The target is UPF0335 protein C0605_10190, from Alphaproteobacteria.

Target sequence: MNDLGVAQEQLRAIVARIERLEEEKATIAADIREVYSEAKGNGFDVKALRKLISVRKVDQAERKEQEAMLDLYMHALGMLD

Starting binder: SLEEVKEAADRYLRSLRRVEAEVYEDYAAADDVSPEDAEEFREELDEREANSEEFADEVVEEVEEALNQ

Predicted starting complex, target first:
Amino acid sequence: MNDLGVAQEQLRAIVARIERLEEEKATIAADIREVYSEAKGNGFDVKALRKLISVRKVDQAERKEQEAMLDLYMHALGMLD
Amino acid sequence: SLEEVKEAADRYLRSLRRVEAEVYEDYAAADDVSPEDAEEFREELDEREANSEEFADEVVEEVEEALNQ
């Protein structure tokens, strides 16, 4: 048949995949809100908990990049041996 | 090489700044975070970035010293 019909079907499939992932993302977001709500009910400070989660993401990225940089540093020193 | 270490330091700082911006946006957007809370976190992230810049500078300087003999 024509190429326009094939392209339209491919686009429809892509849209469906994106919409499914968007729905899953919303479900996960709702689950995360429930966890924070449970933590609040157990006496935890939600603002502090949010900051803890954020800082851990920064710490993980920092550690990963520091390890990569230190690997190159040690390689450069080894080349001096 | 020294150039490779310098490029790695640049990648380190760019990557860190990107993650910091992302986590700040997420934190500042939360319903239970006040503008004062967000500003405090921004200051904490700025301090972390300054420390990271100092660390990267020290690594580059140490490699430069080792290569200069």
């Amino acid at each position: 048949m024509n190429d326009l019909g094939v392209a339209q079907e491919q686009l429809r499939a892509i849209v469906a995949r994106i919409e499914r992932l968007e729905e899953e993302k919303a479900t996960i977001a709702a689950d995360i809100r429930e966890v924070y709500s449970e933590a609040k009910g157990n006496g935890f400070d939600v603002k502090a908990l949010r900051k803890l989660i954020s800082v851990r993401k920064v710490d993980q990225a920092e550690r990963k990049e520091q390890e990569a940089m230190l690997d190159l540093y040690m390689h450069a020193l080894g080349m001096l041996d | 090489s020294l150039e490779e270490v310098k490029e790695a330091a640049d990648r380190y700082l760019r990557s860190l700044r990107r993650v910091e911006a992302e986590v700040y946006e997420d934190y500042a957007a939360a319903d239970d975070v006040s503008p004062e809370d967000a500003e405090e976190f921004r200051e904490e992230l700025d301090e972390r970035e300054a420390n990271s810049e100092e660390f990267a500078d020290e690594v580059v300087e140490e490699v430069e010293e080792a290569l200069n003999q």

All structures and outcomes here were computed, with the effect of each change inferred from a prediction rather than measured.

The first design changed the binder by R11Q+L16W+D37E+R48M, and predicted affinity fell sharply. The model could no longer place the binder reliably. Binder R48 had formed salt bridges with target D59 and E62, which uncharged methionine cannot do, and L16 had rested against target E62, where tryptophan may have been too bulky.

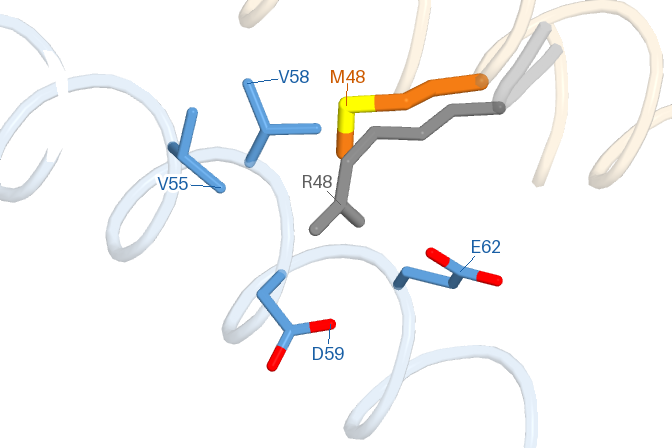
R48M beside target V55, V58, D59 and E62, with the old side chain gray, the new one orange and target residues blue. Here and below, any dashes link polar atoms that lie close in one sampled model; some don't hold up in repeat predictions, and the text doesn't count them.

With D26W+D37S+E62F, again made on the starting binder, the modelled interface deteriorated greatly. No dependable binding arrangement emerged. Serine could not keep binder D37's salt bridge to target K47, nor phenylalanine binder E62's hydrogen bond to target Y73, and either loss may have mattered.

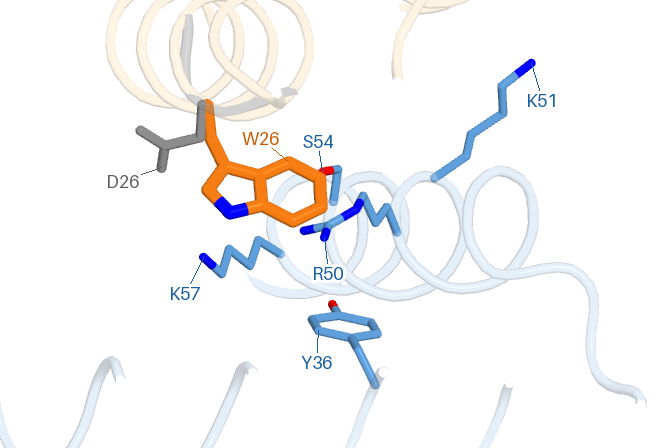
D26W laid onto the earlier pose, near target R50, K51, S54 and K57.

V23G+L45Y+V63T was expected to reduce affinity substantially. The binder's position became uncertain. Its V23 had nestled against target S54, K57 and V58, and its V63 against target Y73. Glycine removes a side chain and tends to loosen helices, while threonine adds polarity, so both contacts plausibly suffered.

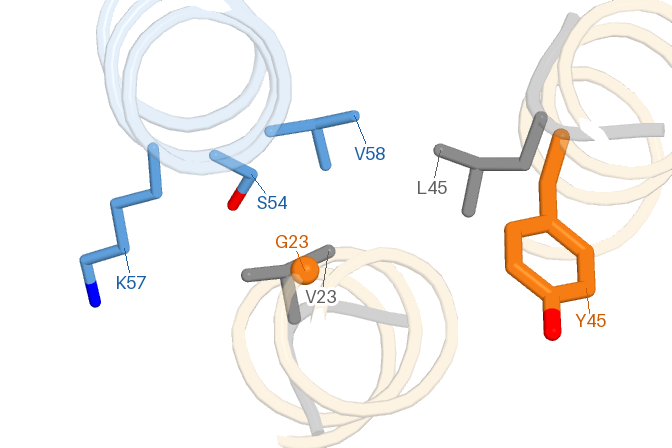
V23G+L45Y with target S54, K57 and V58.

Predicted affinity decreased steeply with V33L+E62Y+A66I. Binder V33 and A66 had only grazed the target, and E62 had hydrogen-bonded to target Y73. Larger residues may have crowded these edges, but the modelled complex was too uncertain to show it.

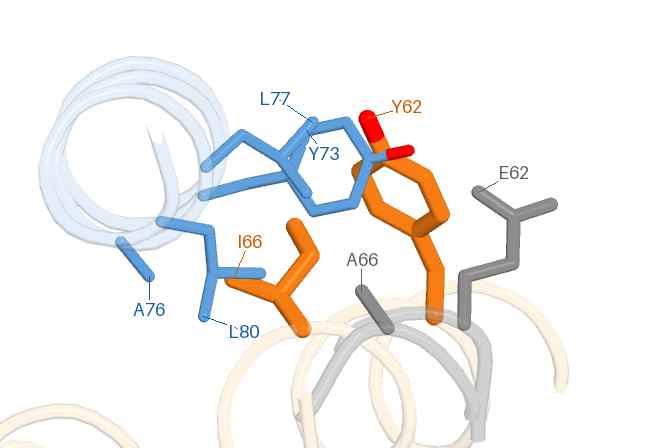
E62Y+A66I laid onto the earlier pose, with target Y73, A76, L77 and L80.

E20T+D32E+E44L left predicted affinity about level, and the starting binder was retained. In the binder's loop, E32 kept the salt bridge to target R50 and leaned on target V46 instead of K47. Binder L44 lost the bridge to target K51, and T20 hardly reached target V58, so neither original contact appeared indispensable.

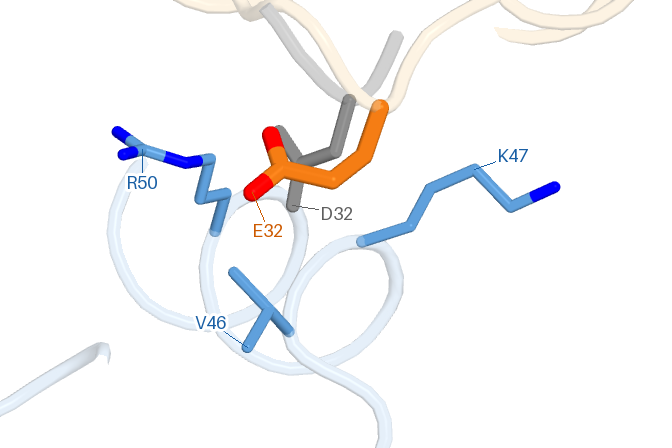
D32E with target V46, K47 and R50.

Next came A8R+Y12I+E20I+V23A, all in the binder's first helix, and the modelled interface improved greatly. Binder I12 gave up tyrosine's contacts with target E62 and Q66, including a hydrogen bond, and settled against target E65, A68 and M69. Binder R8 reached target L72, I20 offered target V58 a nonpolar partner, and A23 made a backbone hydrogen bond to target S54. Binder A9 and L16 also gained contacts, suggesting that smaller side chains at 12 and 23 let the helix seat better. All four changes were carried forward in the best design so far.

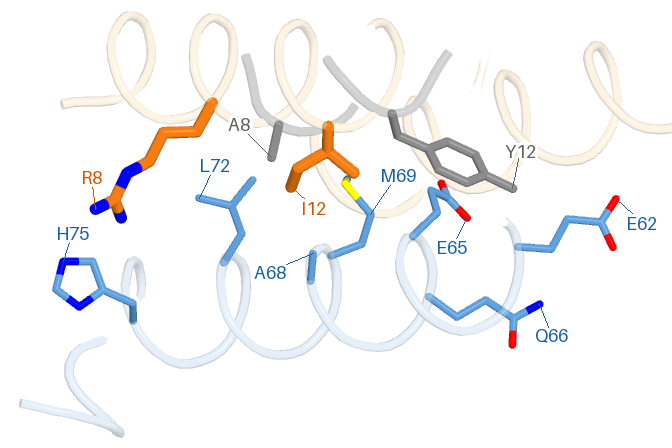
Y12I+A8R with target E65, Q66, A68, M69 and L72.

On that background, V19S+D26R+E62D brought a large fall in predicted affinity. The binder shifted, leaving its S19 loosely near target I14, R17 and I18 and its R26 against target Q10. Binder V19's contacts with target K57 and A61 were gone, as were D26's salt bridge to target K57 and the contact of binder E62 with target Y73. Repulsion between arginine and the target lysine may have contributed.

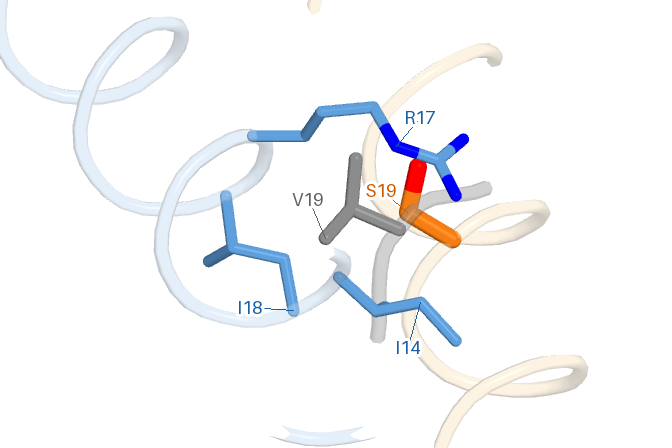
V19S near target I14, R17 and I18, with the old binder laid onto the new pose.

The modelled interface was essentially unchanged by R8S+A23V+Y27F+E39A, which was not adopted. Binder S8 still touched target L72, F27 still lay against target R50 and K51, and V23 exchanged the backbone hydrogen bond for broader packing on target S54, K57 and V58. Neither the binder's arginine at 8 nor its hydroxyl at 27 seemed essential.

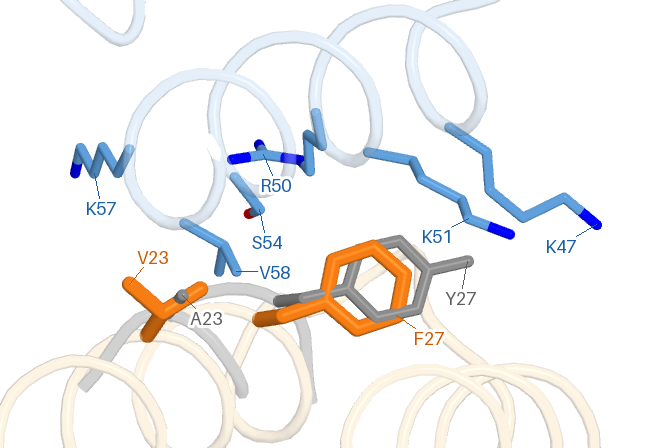
Y27F+A23V with target R50, K51, S54, K57 and V58.

V19I+D37E+R48Q+A56I lowered predicted affinity markedly. Binder I19 and E37 preserved their predecessors' contacts, but Q48 replaced salt bridges to target D59 and E62 with a hydrogen bond to the latter. Binder I56 extended to target E65, while A9 and L16 lost contacts. The missing charge was a plausible cause, as was crowding by the isoleucine at 56.

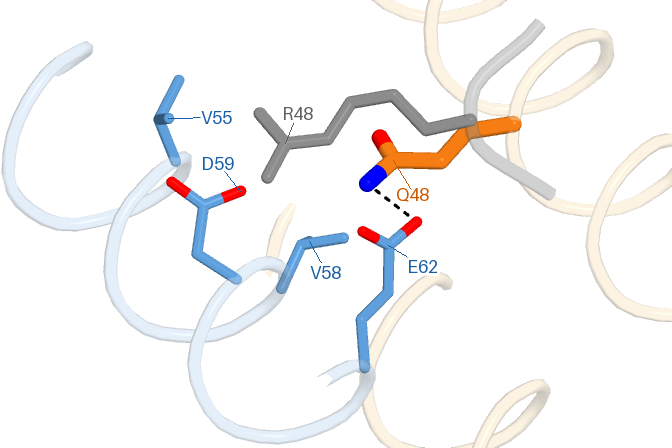
R48Q with target V55, V58, D59 and E62.

Predicted affinity held roughly steady with A9M+L16A+F41R, so the best design so far stood. Binder M9 spanned target M69 and L72, whereas A16 retained only target E65 of leucine's three partners. Binder R41 still packed against target K51 and V55 and hydrogen-bonded to target S54, but brought like charge close to that lysine. Gains and losses may have cancelled.

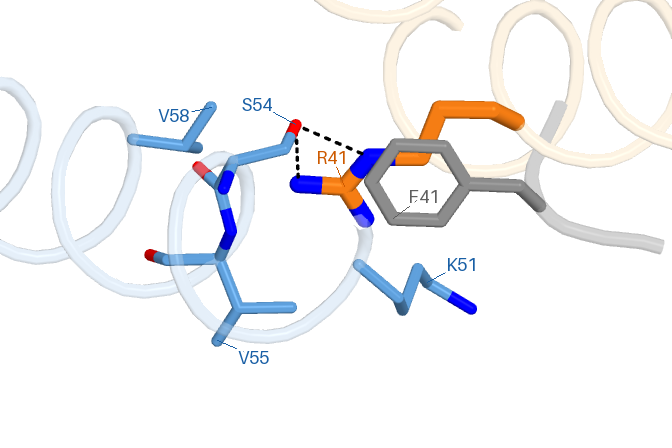
F41R with target K51, S54, V55 and V58.

Y27R+D32Q+F41L+F55L made the modelled interface deteriorate severely. No trustworthy placement remained. The binder had lost three rings: Y27 against target R50 and K51, F41 against target K51, S54 and V55, and F55 against target Q66 and M69. Arginine at 27 also risked repulsion from that basic patch.

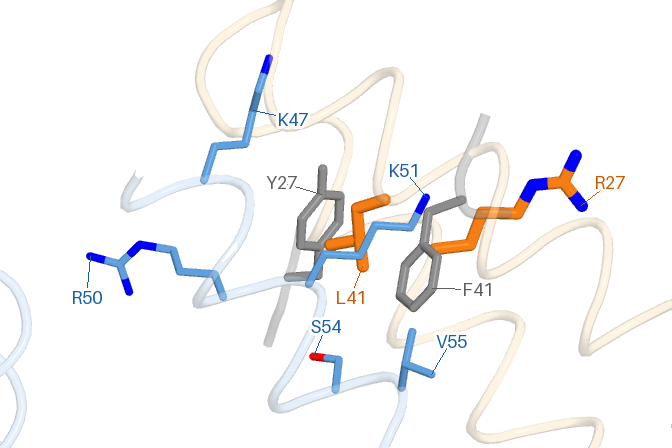
F41L+Y27R laid onto the earlier pose, with target K47, R50, K51, S54 and V55.

A large decrease in predicted affinity followed Y27A+F55L+V59L. The complex was again poorly defined. Alanine could not cover target R50 and K51 as the binder's ring had, and the two leucines would reshape the surface facing target M69 and Y73. Since this design and the previous one altered both 27 and 55, the rings' roles could not be separated.

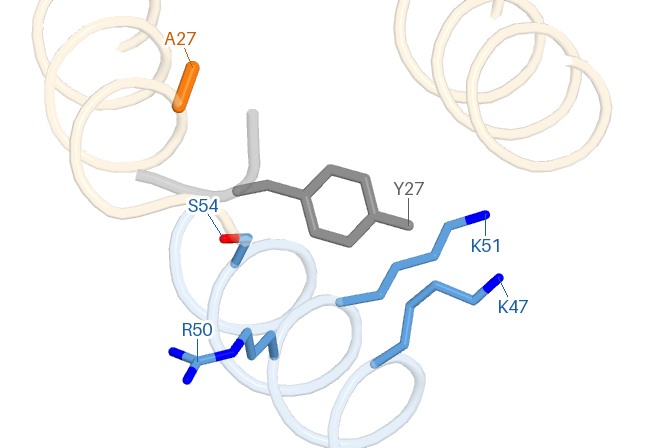
Y27A laid onto the earlier pose, with target K47, R50, K51 and S54.

R8A+I12Y+S15N+E39A was expected to reduce affinity greatly. Binder Y12 touched target Q66 instead of A68, A8 scarcely reached the target, and V5 and L16 lost contacts, although N15 gained a hydrogen bond to target E65. As an earlier design had tolerated serine at 8 and alanine at 39, suspicion fell mainly on the returning tyrosine, which may have propped the helix away.

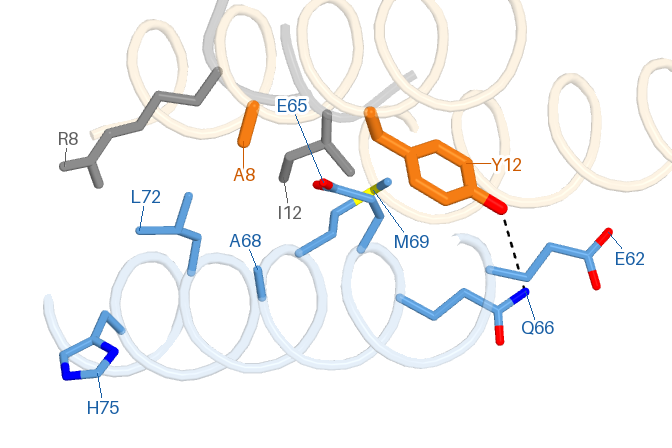
I12Y+R8A with target E65, Q66, A68, M69 and L72.

With L16H+A30D+S52R+F55R, predicted affinity dropped a long way. Binder H16 hydrogen-bonded to the backbone of target A61 and E65, and binder D30 and R52 formed salt bridges with target R50 and E65, respectively. However, binder D32 lost its own bridge, and R55 gave up phenylalanine's packing on target Q66 and M69. The new polar contacts apparently did not make up for these losses.

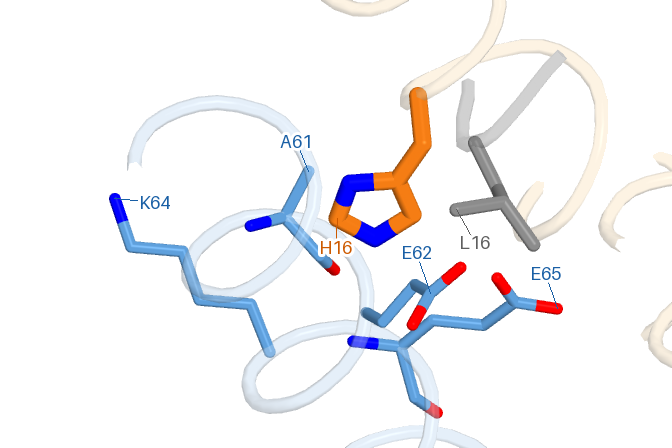
L16H with target A61, E62, K64 and E65.

D32V+S52A+E62R produced a clear rise in predicted affinity. Binder V32 traded the salt bridge to target R50 for packing against target V46 and K47. Binder A52 stayed marginal near target E65, and R62 lay against target Y73 as glutamate had. Nonpolar contact at the loop, alanine's preference for helices and less negative charge facing the target's acidic stretch could each have helped. This became the best design so far, with all three changes kept.

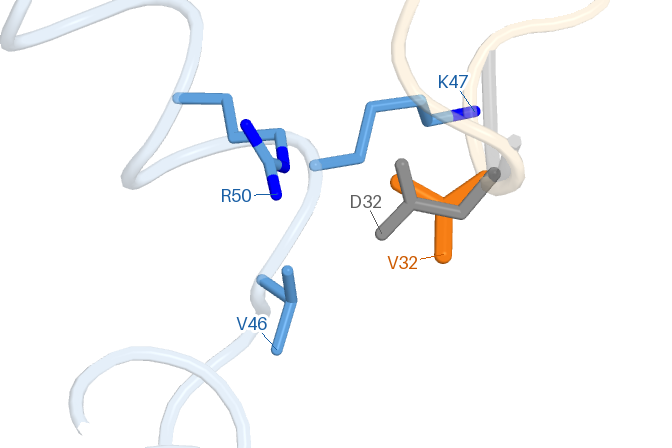
D32V with target V46, K47 and R50.

Built on it, R8Q+I20D+E44A decreased predicted affinity. Binder Q8 still met target L72, but D20 drew back from target V58, A44 lost the salt bridge to target K51, and A23 parted from target S54. That bridge had seemed dispensable before, so aspartate beside the target's nonpolar valine was a reasonable, though unproven, suspect.

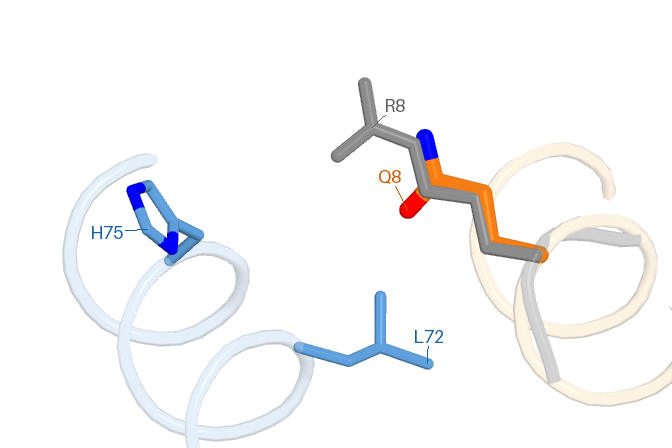
R8Q with target L72 and H75.

The modelled interface deteriorated drastically with E44A+A52G+R62L. The binder could not be positioned with any certainty. Besides removing the bridge to target K51, the changes put glycine into the binder's second helix, possibly destabilizing it, and replaced the arginine lying against target Y73.

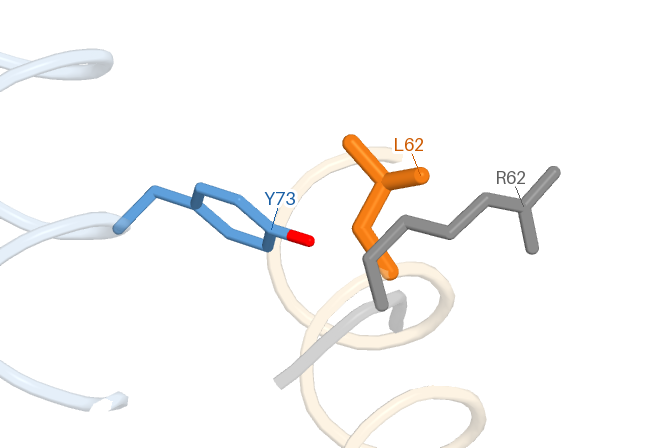
R62L laid onto the earlier pose, beside target Y73.

For L16F+D26L+A52L+V63L, predicted affinity fell heavily. No reliable complex was obtained. Binder D26's salt bridge to target K57 was no longer possible, and the other changes added bulk: at 16 against target A61, E62 and E65, at 52 near target E65, and at 63 against target Y73 and A76. Overpacking was one possible explanation.

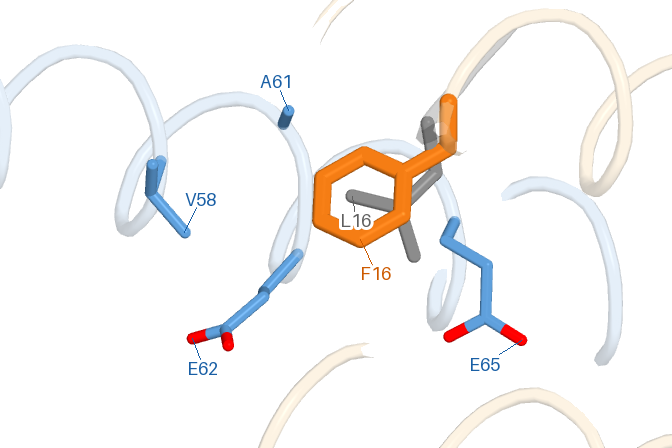
L16F laid onto the earlier pose, with target V58, A61, E62 and E65.

The best design overall carried A8R+Y12I+E20I+V23A and D32V+S52A+E62R, and its confidently modelled interface was greatly improved over the start.

Final binder: SLEEVKERADRILRSLRRVIAEAYEDYAAADVVSPEDAEEFREELDEREANAEEFADEVVERVEEALNQ

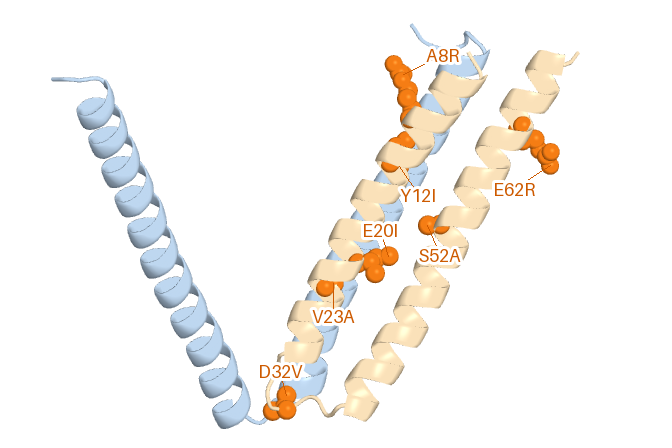
The whole final complex, with the target pale blue, the binder pale orange and side chains that differ from the start as orange spheres.

Although no change was tested alone, the predictions favored compact nonpolar side chains along the binder's first helix: isoleucine at 12 against target A68 and M69, leucine at 16 and valine at 19 around target A61, isoleucine at 20 on target V58, and alanine or valine at 23 by target S54. They also favored binder rings at 27, against target R50 and K51, and at 55, against target M69. Valine suited binder position 32 by target V46, and 59 and 63 by target Y73, with arginine alongside at 62. The charge pairs to keep were binder R48 with target D59 and E62, binder D26 with target K57, and an acid at binder 37 with target K47.

Binder positions 8 and 41 appeared more forgiving. The predictions argued against rings at binder 12, 16 or 62, glycine within the helices, and trading nonpolar packing at 19 or 55 for polar side chains.